Interface edits in a minibinder against a Novosphingobium AraC-type domain protein

The target was an AraC-type arabinose-binding/dimerisation domain-containing protein from Novosphingobium.

Target sequence: MTRTAVCIYAEADGGSRLVNLAIPLTRKVIAEDGTAHWEGIAPASIWGIASGDPNHATDWHPCGMAGLSITLEGEWEIEATDGTRRRLGPGDVLVMLDTTGTGHRSWPGGESRCLTMGVGFGEGVEDQMRALLAETLAAR

Starting binder: MKKMTLNIDGEKRELEISKDINILGIFFAEGDSFVLILQKGDKEMRAFFPDKETFVEFAKELAKS

Predicted starting complex, target first:
Amino acid sequence: MTRTAVCIYAEADGGSRLVNLAIPLTRKVIAEDGTAHWEGIAPASIWGIASGDPNHATDWHPCGMAGLSITLEGEWEIEATDGTRRRLGPGDVLVMLDTTGTGHRSWPGGESRCLTMGVGFGEGVEDQMRALLAETLAAR
Amino acid sequence: MKKMTLNIDGEKRELEISKDINILGIFFAEGDSFVLILQKGDKEMRAFFPDKETFVEFAKELAKS
């Protein structure tokens, strides 16, 4: 069982790419009322909520810390150096691994303010996500 | 002061959303759901968000606090 998230990552040559990651949900959690769900682990080191204002044409930059970007309000597009783009809206999860290289740039998807929640990866989580990325890319 | 009814540690509970909440971890869960490990005061709890709309509501309210 998996959950799909968009991932932005760096290539060895300094470019960036977008890919879908299928995050494995390997832990079964059973509540006291007998209901169950499956989940994967992504512990946080830090978190914050930032206004994505403006999401109007940020220039190329890598992410400052590996982690998640979860859109709370508004829509925006992220672009990798190969020209591909993904549109993100409320509840969408972006895994940010482009900590080196040229990074990404972004545009607003509309006139509304964009608000995002950032969640930095805790110890070991970045390595886990990079391993998942490598596995994903090897299977393509 | 805003309150949300959520599944906390497997039970339906009311959570007051305030600035003393810290996020210790986030888990992807099946479908569009999320799990947060929260700390409120000296208590650690597991909160289940059954859909992205519920998660977004929580996060936006936390941002206001």

All structures and binding outcomes here were computed predictions, and none was measured.

Trial 1. Glu11Asn + Ile26Leu left predicted binding about the same, so the starting design remained the incumbent. In the binder's second strand, Asn11 removed a negative charge near target Glu32 but hardly reached that residue. In the third strand, Leu26 kept the backbone hydrogen bond to target Ala42 and the contact with target Leu68, while losing the packing against Ala42. These changes may have been minor or may have cancelled.

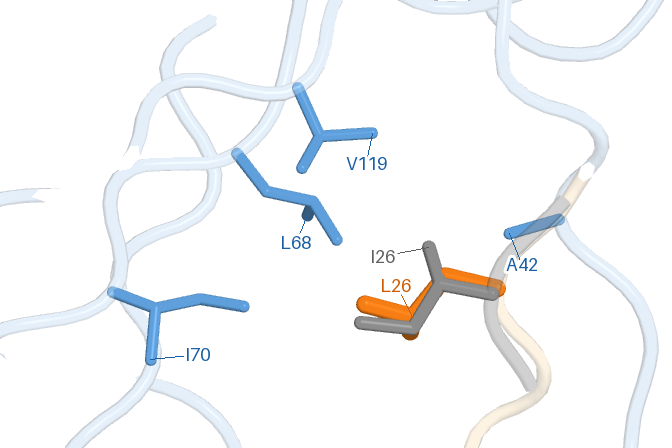
Ile26Leu, with the old side chain in gray, the new one in orange, and target Ala42, Leu68, Ile70 and Val119 in blue. Throughout, dashed lines are the polar contacts of just the one model drawn; the discussion ignores those that don't recur across predictions.

Trial 2. Asn22Asp + Phe55Tyr gave a predicted loss. Asp22, in the third strand, preserved the hydrogen bond to target Trp47. On the binder's helix, Phe55 had rested against target Ile70 and Met117, whereas Tyr55 kept only Ile70. The backbone of binder Ala29 also lost its hydrogen bond to target Arg3. A hydroxyl may suit the nonpolar patch poorly, although neither edit was tested alone.

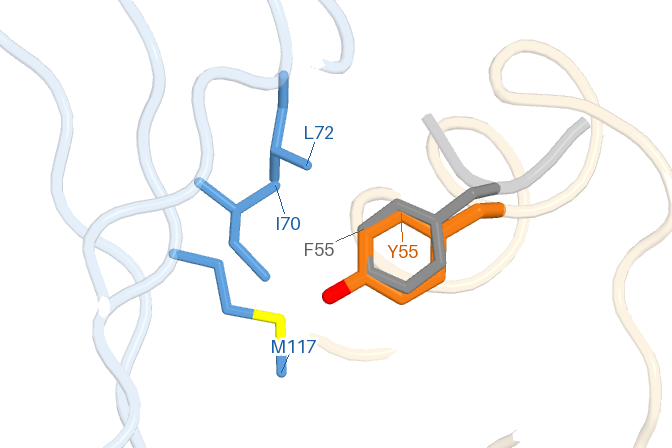
Phe55Tyr beside target Ile70, Leu72 and Met117.

Trial 3. With Ile23Val + Phe55Leu, the modelled interface deteriorated. Val23, in the third strand, still reached target Trp47 and Met117, but Leu55 touched Ile70 without reaching Met117. Tyrosine had given up the same contact, which suggested that phenylalanine's combination of size and nonpolarity fitted here, though the shorter residue at 23 could also have contributed.

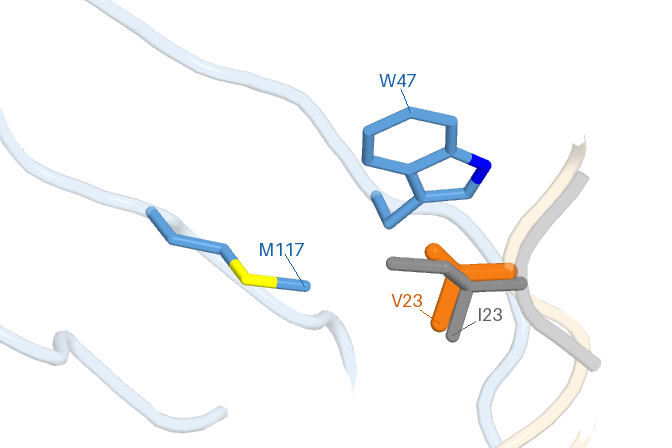
Ile23Val beside target Trp47 and Met117.

Trial 4. Phe28Leu produced a predicted gain and became the incumbent. This third-strand phenylalanine had contacted target Arg3, Ile23, Leu68 and Val93. Leucine kept Val93 and the backbone hydrogen bond to target Gly40, while neighbouring binder Ala29 came against target Glu39. The shrinking set of side-chain contacts did not explain the gain; perhaps a smaller hydrophobic residue let the strand settle more comfortably.

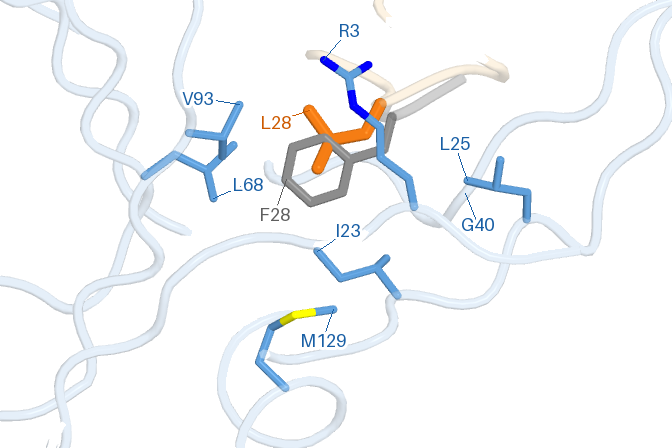
Phe28Leu among target Arg3, Ile23, Gly40, Leu68 and Val93.

Trial 5. Phe27Trp made little difference to predicted binding and was not kept. Like the phenylalanine, this third-strand tryptophan lay over target Glu39, Ile41 and Ala42. It lost target Gly40, however, and binder Ala29 no longer touched Glu39. The larger ring apparently found nothing more to hold.

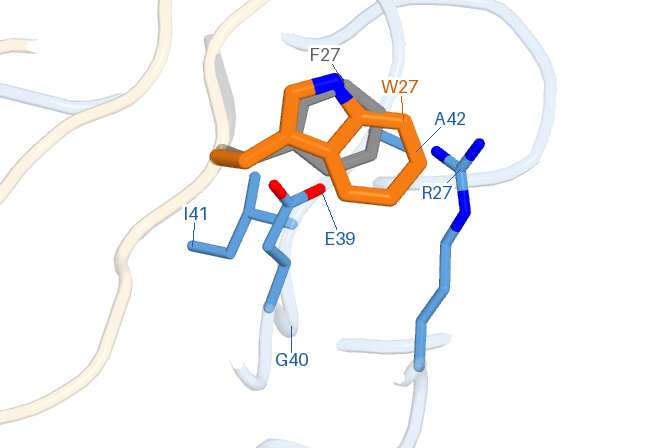
Phe27Trp near target Glu39, Gly40, Ile41 and Ala42.

Trial 6. Phe48Ser + Ala59Leu was predicted to diminish binding. Phe48, in the fifth strand, had leaned on target His37, and serine made no consistent contact in its place. On the helix, Leu59 kept alanine's contact with target Leu72 and added Met117, but binder Ile23 lost Met117. The cost could have come from the missing ring, from crowding by the leucine, or from both.

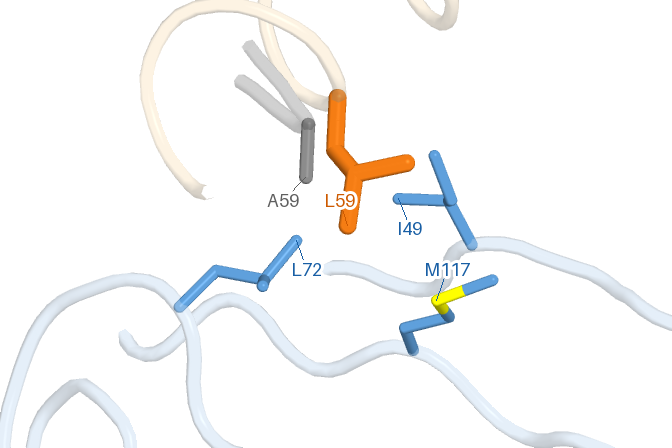
Ala59Leu beside target Ile49, Leu72 and Met117.

Trial 7. With Phe27Tyr + Val56Ile, the modelled interface improved, and both edits joined the incumbent. Tyr27 covered target Glu39, Gly40 and Ile41 but no longer Ala42. Ile56, on the helix, met target Leu72 and Pro90 just as valine had. The additions came elsewhere: binder Lys52 hydrogen-bonded to the Pro90 backbone, binder Lys60 reached target Leu115, and binder Leu28 reached target Ile23. A slightly larger residue at 56 may have adjusted how the helix sat.

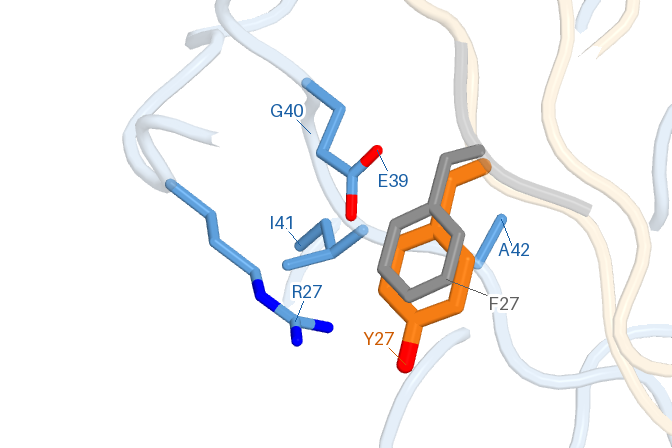
Phe27Tyr near target Arg27, Glu39, Gly40 and Ile41.

Trial 8. Lys60Tyr caused a large predicted loss. The helix lysine had lain against target Glu73 and Leu115 and formed a salt bridge with Glu73. Tyrosine retained only Leu115. As a lone edit, this tied the loss to position 60, most plausibly because a neutral, rigid ring could not replace a flexible positive charge beside the glutamate.

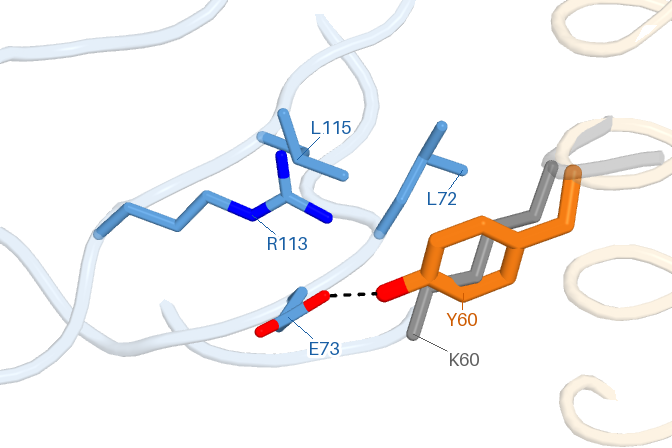
Lys60Tyr among target Leu72, Glu73, Arg113 and Leu115.

Trial 9. Leu24Val + Ile56Met was expected to hurt binding. Val24 preserved the third strand's backbone hydrogen bond to target Ala44, Met56 still met target Leu72 and Pro90, and binder Lys60 gained contact with Leu72. The contacts did not account for the result. Methionine's flexibility might make it costlier to hold in place than isoleucine.

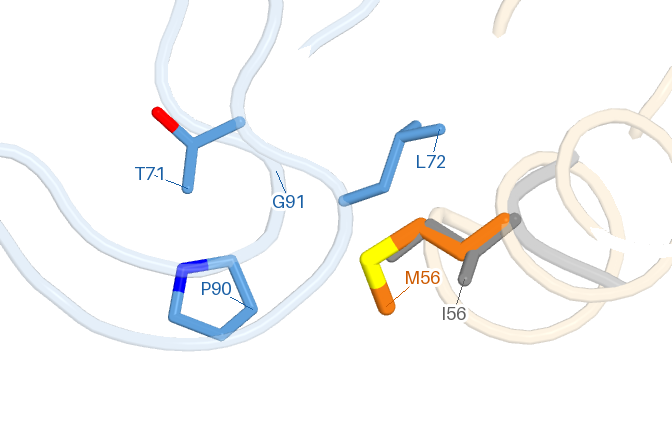
Ile56Met beside target Thr71, Leu72, Pro90 and Gly91.

Trial 10. Glu11Arg + Tyr27Arg came out about level in predicted binding, and the incumbent stayed. Glu11 had only grazed target Glu32, whereas Arg11 formed a salt bridge with it and binder Gly10 added a backbone hydrogen bond. The binder's new Arg27 kept tyrosine's contacts and paired with target Glu39, but also sat near the target's own Arg27. That repulsion, or the cost of stripping water from charged groups, may have offset the new salt bridges.

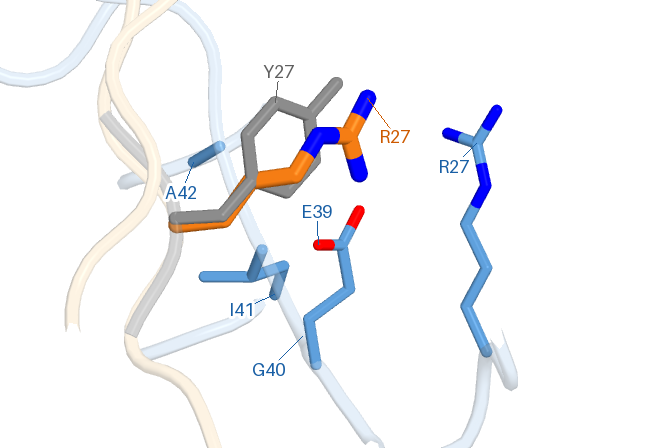
Binder Tyr27Arg near target Arg27, Glu39, Gly40 and Ile41.

Trial 11. After Gly31Trp + Ile56Glu, the modelled interface deteriorated sharply. Gly31, in the loop between the third and fourth strands, had hydrogen-bonded to target Arg3 through its backbone. Trp31 lost that bond and touched target His37, while binder Asp32 formed a salt bridge with Arg3. Glu56 kept target Leu72 but lost Pro90. The loop may depend on glycine's backbone freedom, and a charge probably suited the nonpolar site at 56 poorly.

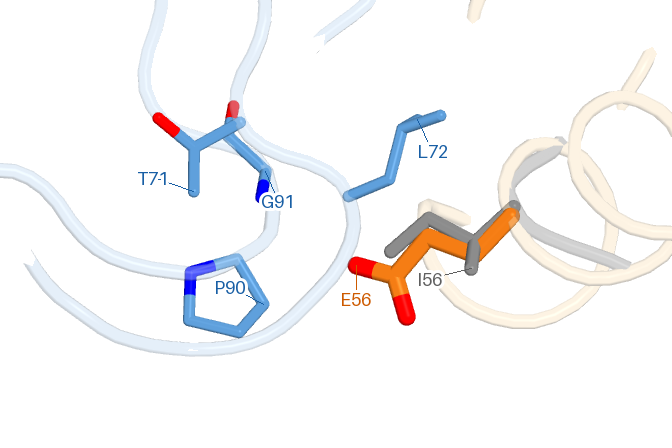
Ile56Glu beside target Thr71, Leu72, Pro90 and Gly91.

Trial 12. Phe34Tyr + Lys60Gln led to a predicted loss. Phe34, in the fourth strand, had contacted target Arg3, Ile70 and Val93. Tyrosine added hydrogen bonds to Arg3 and the backbone of target Gly91 but gave up Val93. Gln60 replaced the salt bridge to target Glu73 with a hydrogen bond and lost target Leu115. Together with trial 8, this suggested that the charge at 60 mattered, although Tyr34's share was unresolved.

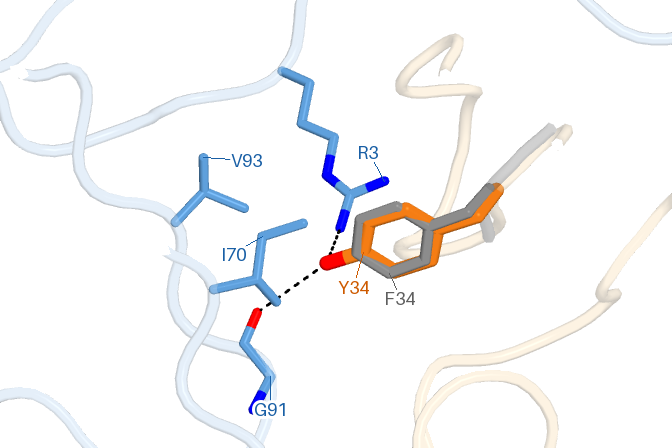
Phe34Tyr among target Arg3, Ile70, Gly91 and Val93.

Trial 13. Ile23Thr + Leu28Gly was predicted to diminish binding greatly. Thr23 left target Trp47 and Met117 for Pro43, and binder Asn22 lost its hydrogen bond to Trp47. Gly28 gave up leucine's contacts with target Ile23 and Val93, and its backbone paired with target Trp38 instead of Gly40. Removing both hydrophobic anchors seemed to let the third strand slip along the target.

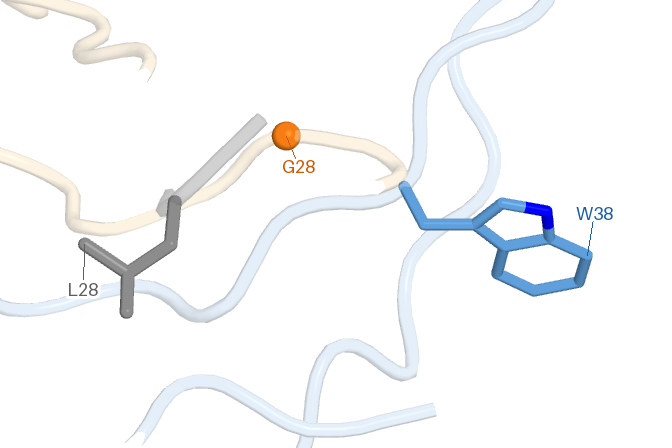
Leu28Gly near target Trp38, with the old binder laid onto the new pose.

Trial 14. Ala29Val + Ser33Gly was predicted to boost binding, and the pair was carried forward. Both positions, in the third and fourth strands respectively, kept their backbone hydrogen bonds to target Arg3. Val29 added contact with target His37, while binder Lys60 lost target Leu115. Valine favors strands and offers more nonpolar surface, and glycine may have eased the adjoining turn, but their contributions were not separated.

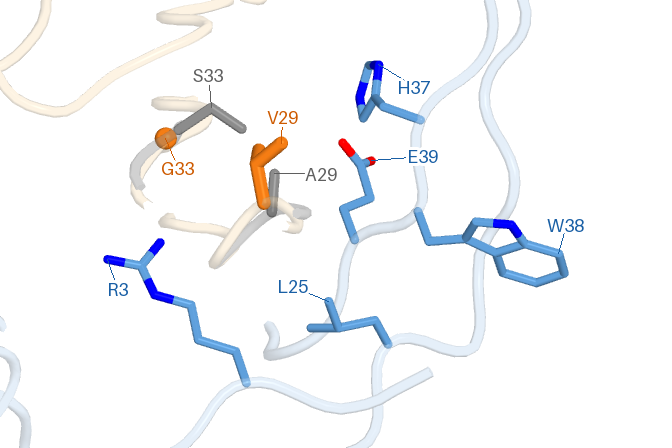
Ala29Val + Ser33Gly near target Arg3, Leu25, His37, Trp38 and Glu39.

Trial 15. Val29Ala + Ala59Leu brought a predicted loss. Ala29 held its backbone bond to target Arg3 but no longer reached His37. Leu59 extended beyond target Leu72 to Ala50 and Met117, while binder Phe55 lost Met117 and binder Ile23 lost target Trp47. As in trial 6, leucine gained contacts while its neighbours lost theirs, which hinted at crowding, though it had a companion edit each time.

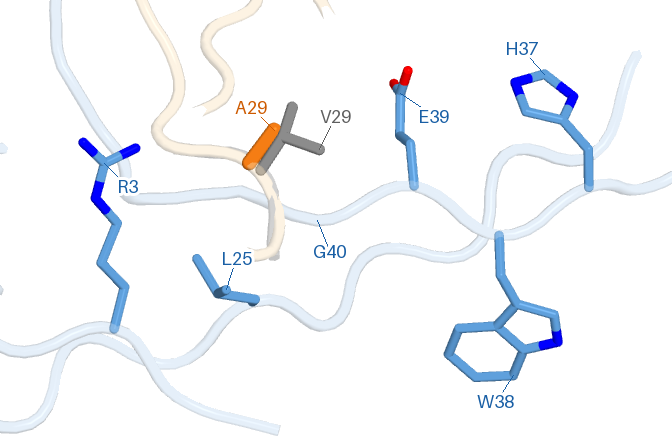
Val29Ala near target Arg3, His37, Trp38 and Glu39.

Trial 16. Leu28Lys + Phe34Trp was expected to hurt binding badly. Lys28 kept the backbone bond to target Gly40 but lost target Ile23 and Val93 and placed a positive charge beside target Arg3. Trp34 retained target Ile70 and Val93 but lost Arg3. The backbones of binder Val29 and Gly33 also released Arg3, which paired with binder Asp32. As in trial 11, that salt bridge apparently could not make up for disturbing the arginine's surroundings.

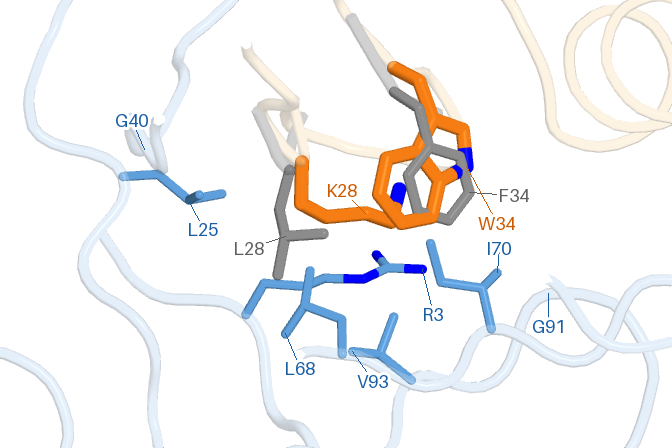
Leu28Lys + Phe34Trp among target Arg3, Gly40, Leu68, Ile70 and Val93.

Trial 17. Tyr27Phe left the modelled interface about as good as before, so tyrosine stayed. In this incumbent, Tyr27 touched only target Glu39. Phenylalanine added Gly40 and Ile41, and binder Ile26 regained its backbone bond to target Ala42. The hydroxyl thus seemed dispensable, pointing to Val56Ile as the likelier source of the gain in trial 7, although the background had since changed.

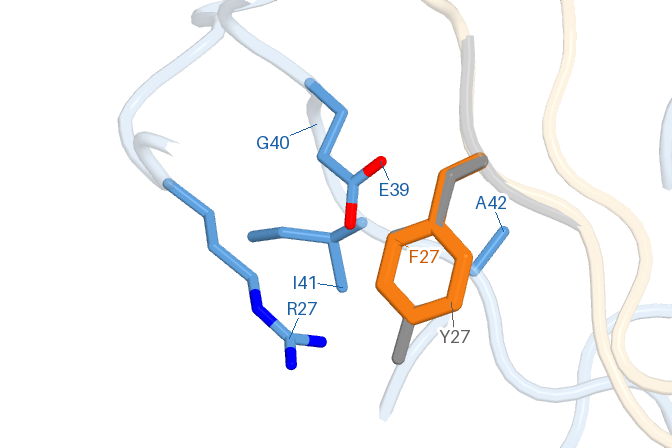
Tyr27Phe near target Glu39, Gly40, Ile41 and Ala42.

The best design overall was the incumbent from trial 14, carrying Phe27Tyr + Phe28Leu + Ala29Val + Ser33Gly + Val56Ile. It showed a large predicted gain over the start, and its interface was modelled with confidence.

Final binder: MKKMTLNIDGEKRELEISKDINILGIYLVEGDGFVLILQKGDKEMRAFFPDKETFIEFAKELAKS

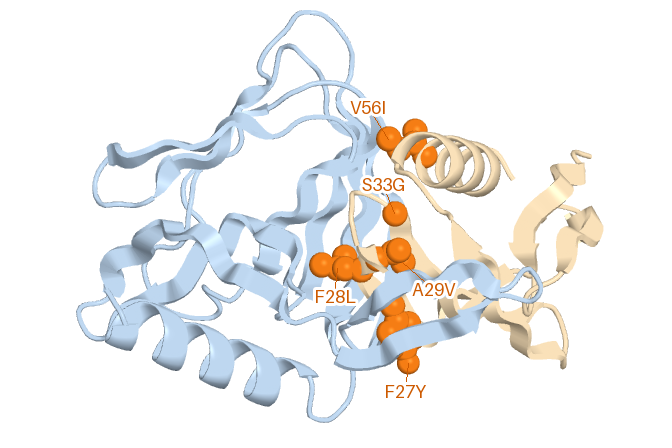
The final complex, with the target pale blue, the binder pale orange, and side chains that differ from the start as orange spheres.

The predictions favored a binder whose third strand paired with the target backbone, from binder Leu28 to target Gly40 and from binder Glu30 to target Trp38, supported by hydrophobic side chains. Binder Ile23 lay against target Trp47 and Met117. At 28, leucine did better than phenylalanine, while pairs containing glycine or lysine did far worse. Target Arg3 was best surrounded by the backbones of binder Val29, Gly31 and Gly33 and the ring of Phe34, with binder Val29 and Phe48 covering target His37.

On the binder's helix, they favored Phe55 against target Ile70, Leu72 and Met117, a branched nonpolar Ile56 against target Leu72 and Pro90, a small Ala59, and a positive Lys60 facing target Glu73. The preferences at 28 and 60 had support from single edits, while the others were inferred from paired edits or contacts. Binder positions 11 and 27 appeared tolerant.

The predictions argued against removing the charge at 60, putting polar or charged residues into the hydrophobic sites, adding bulk at 31 or 59, and disturbing the backbone bonds to target Arg3. Extra contacts or salt bridges alone were no reliable sign of better predicted binding.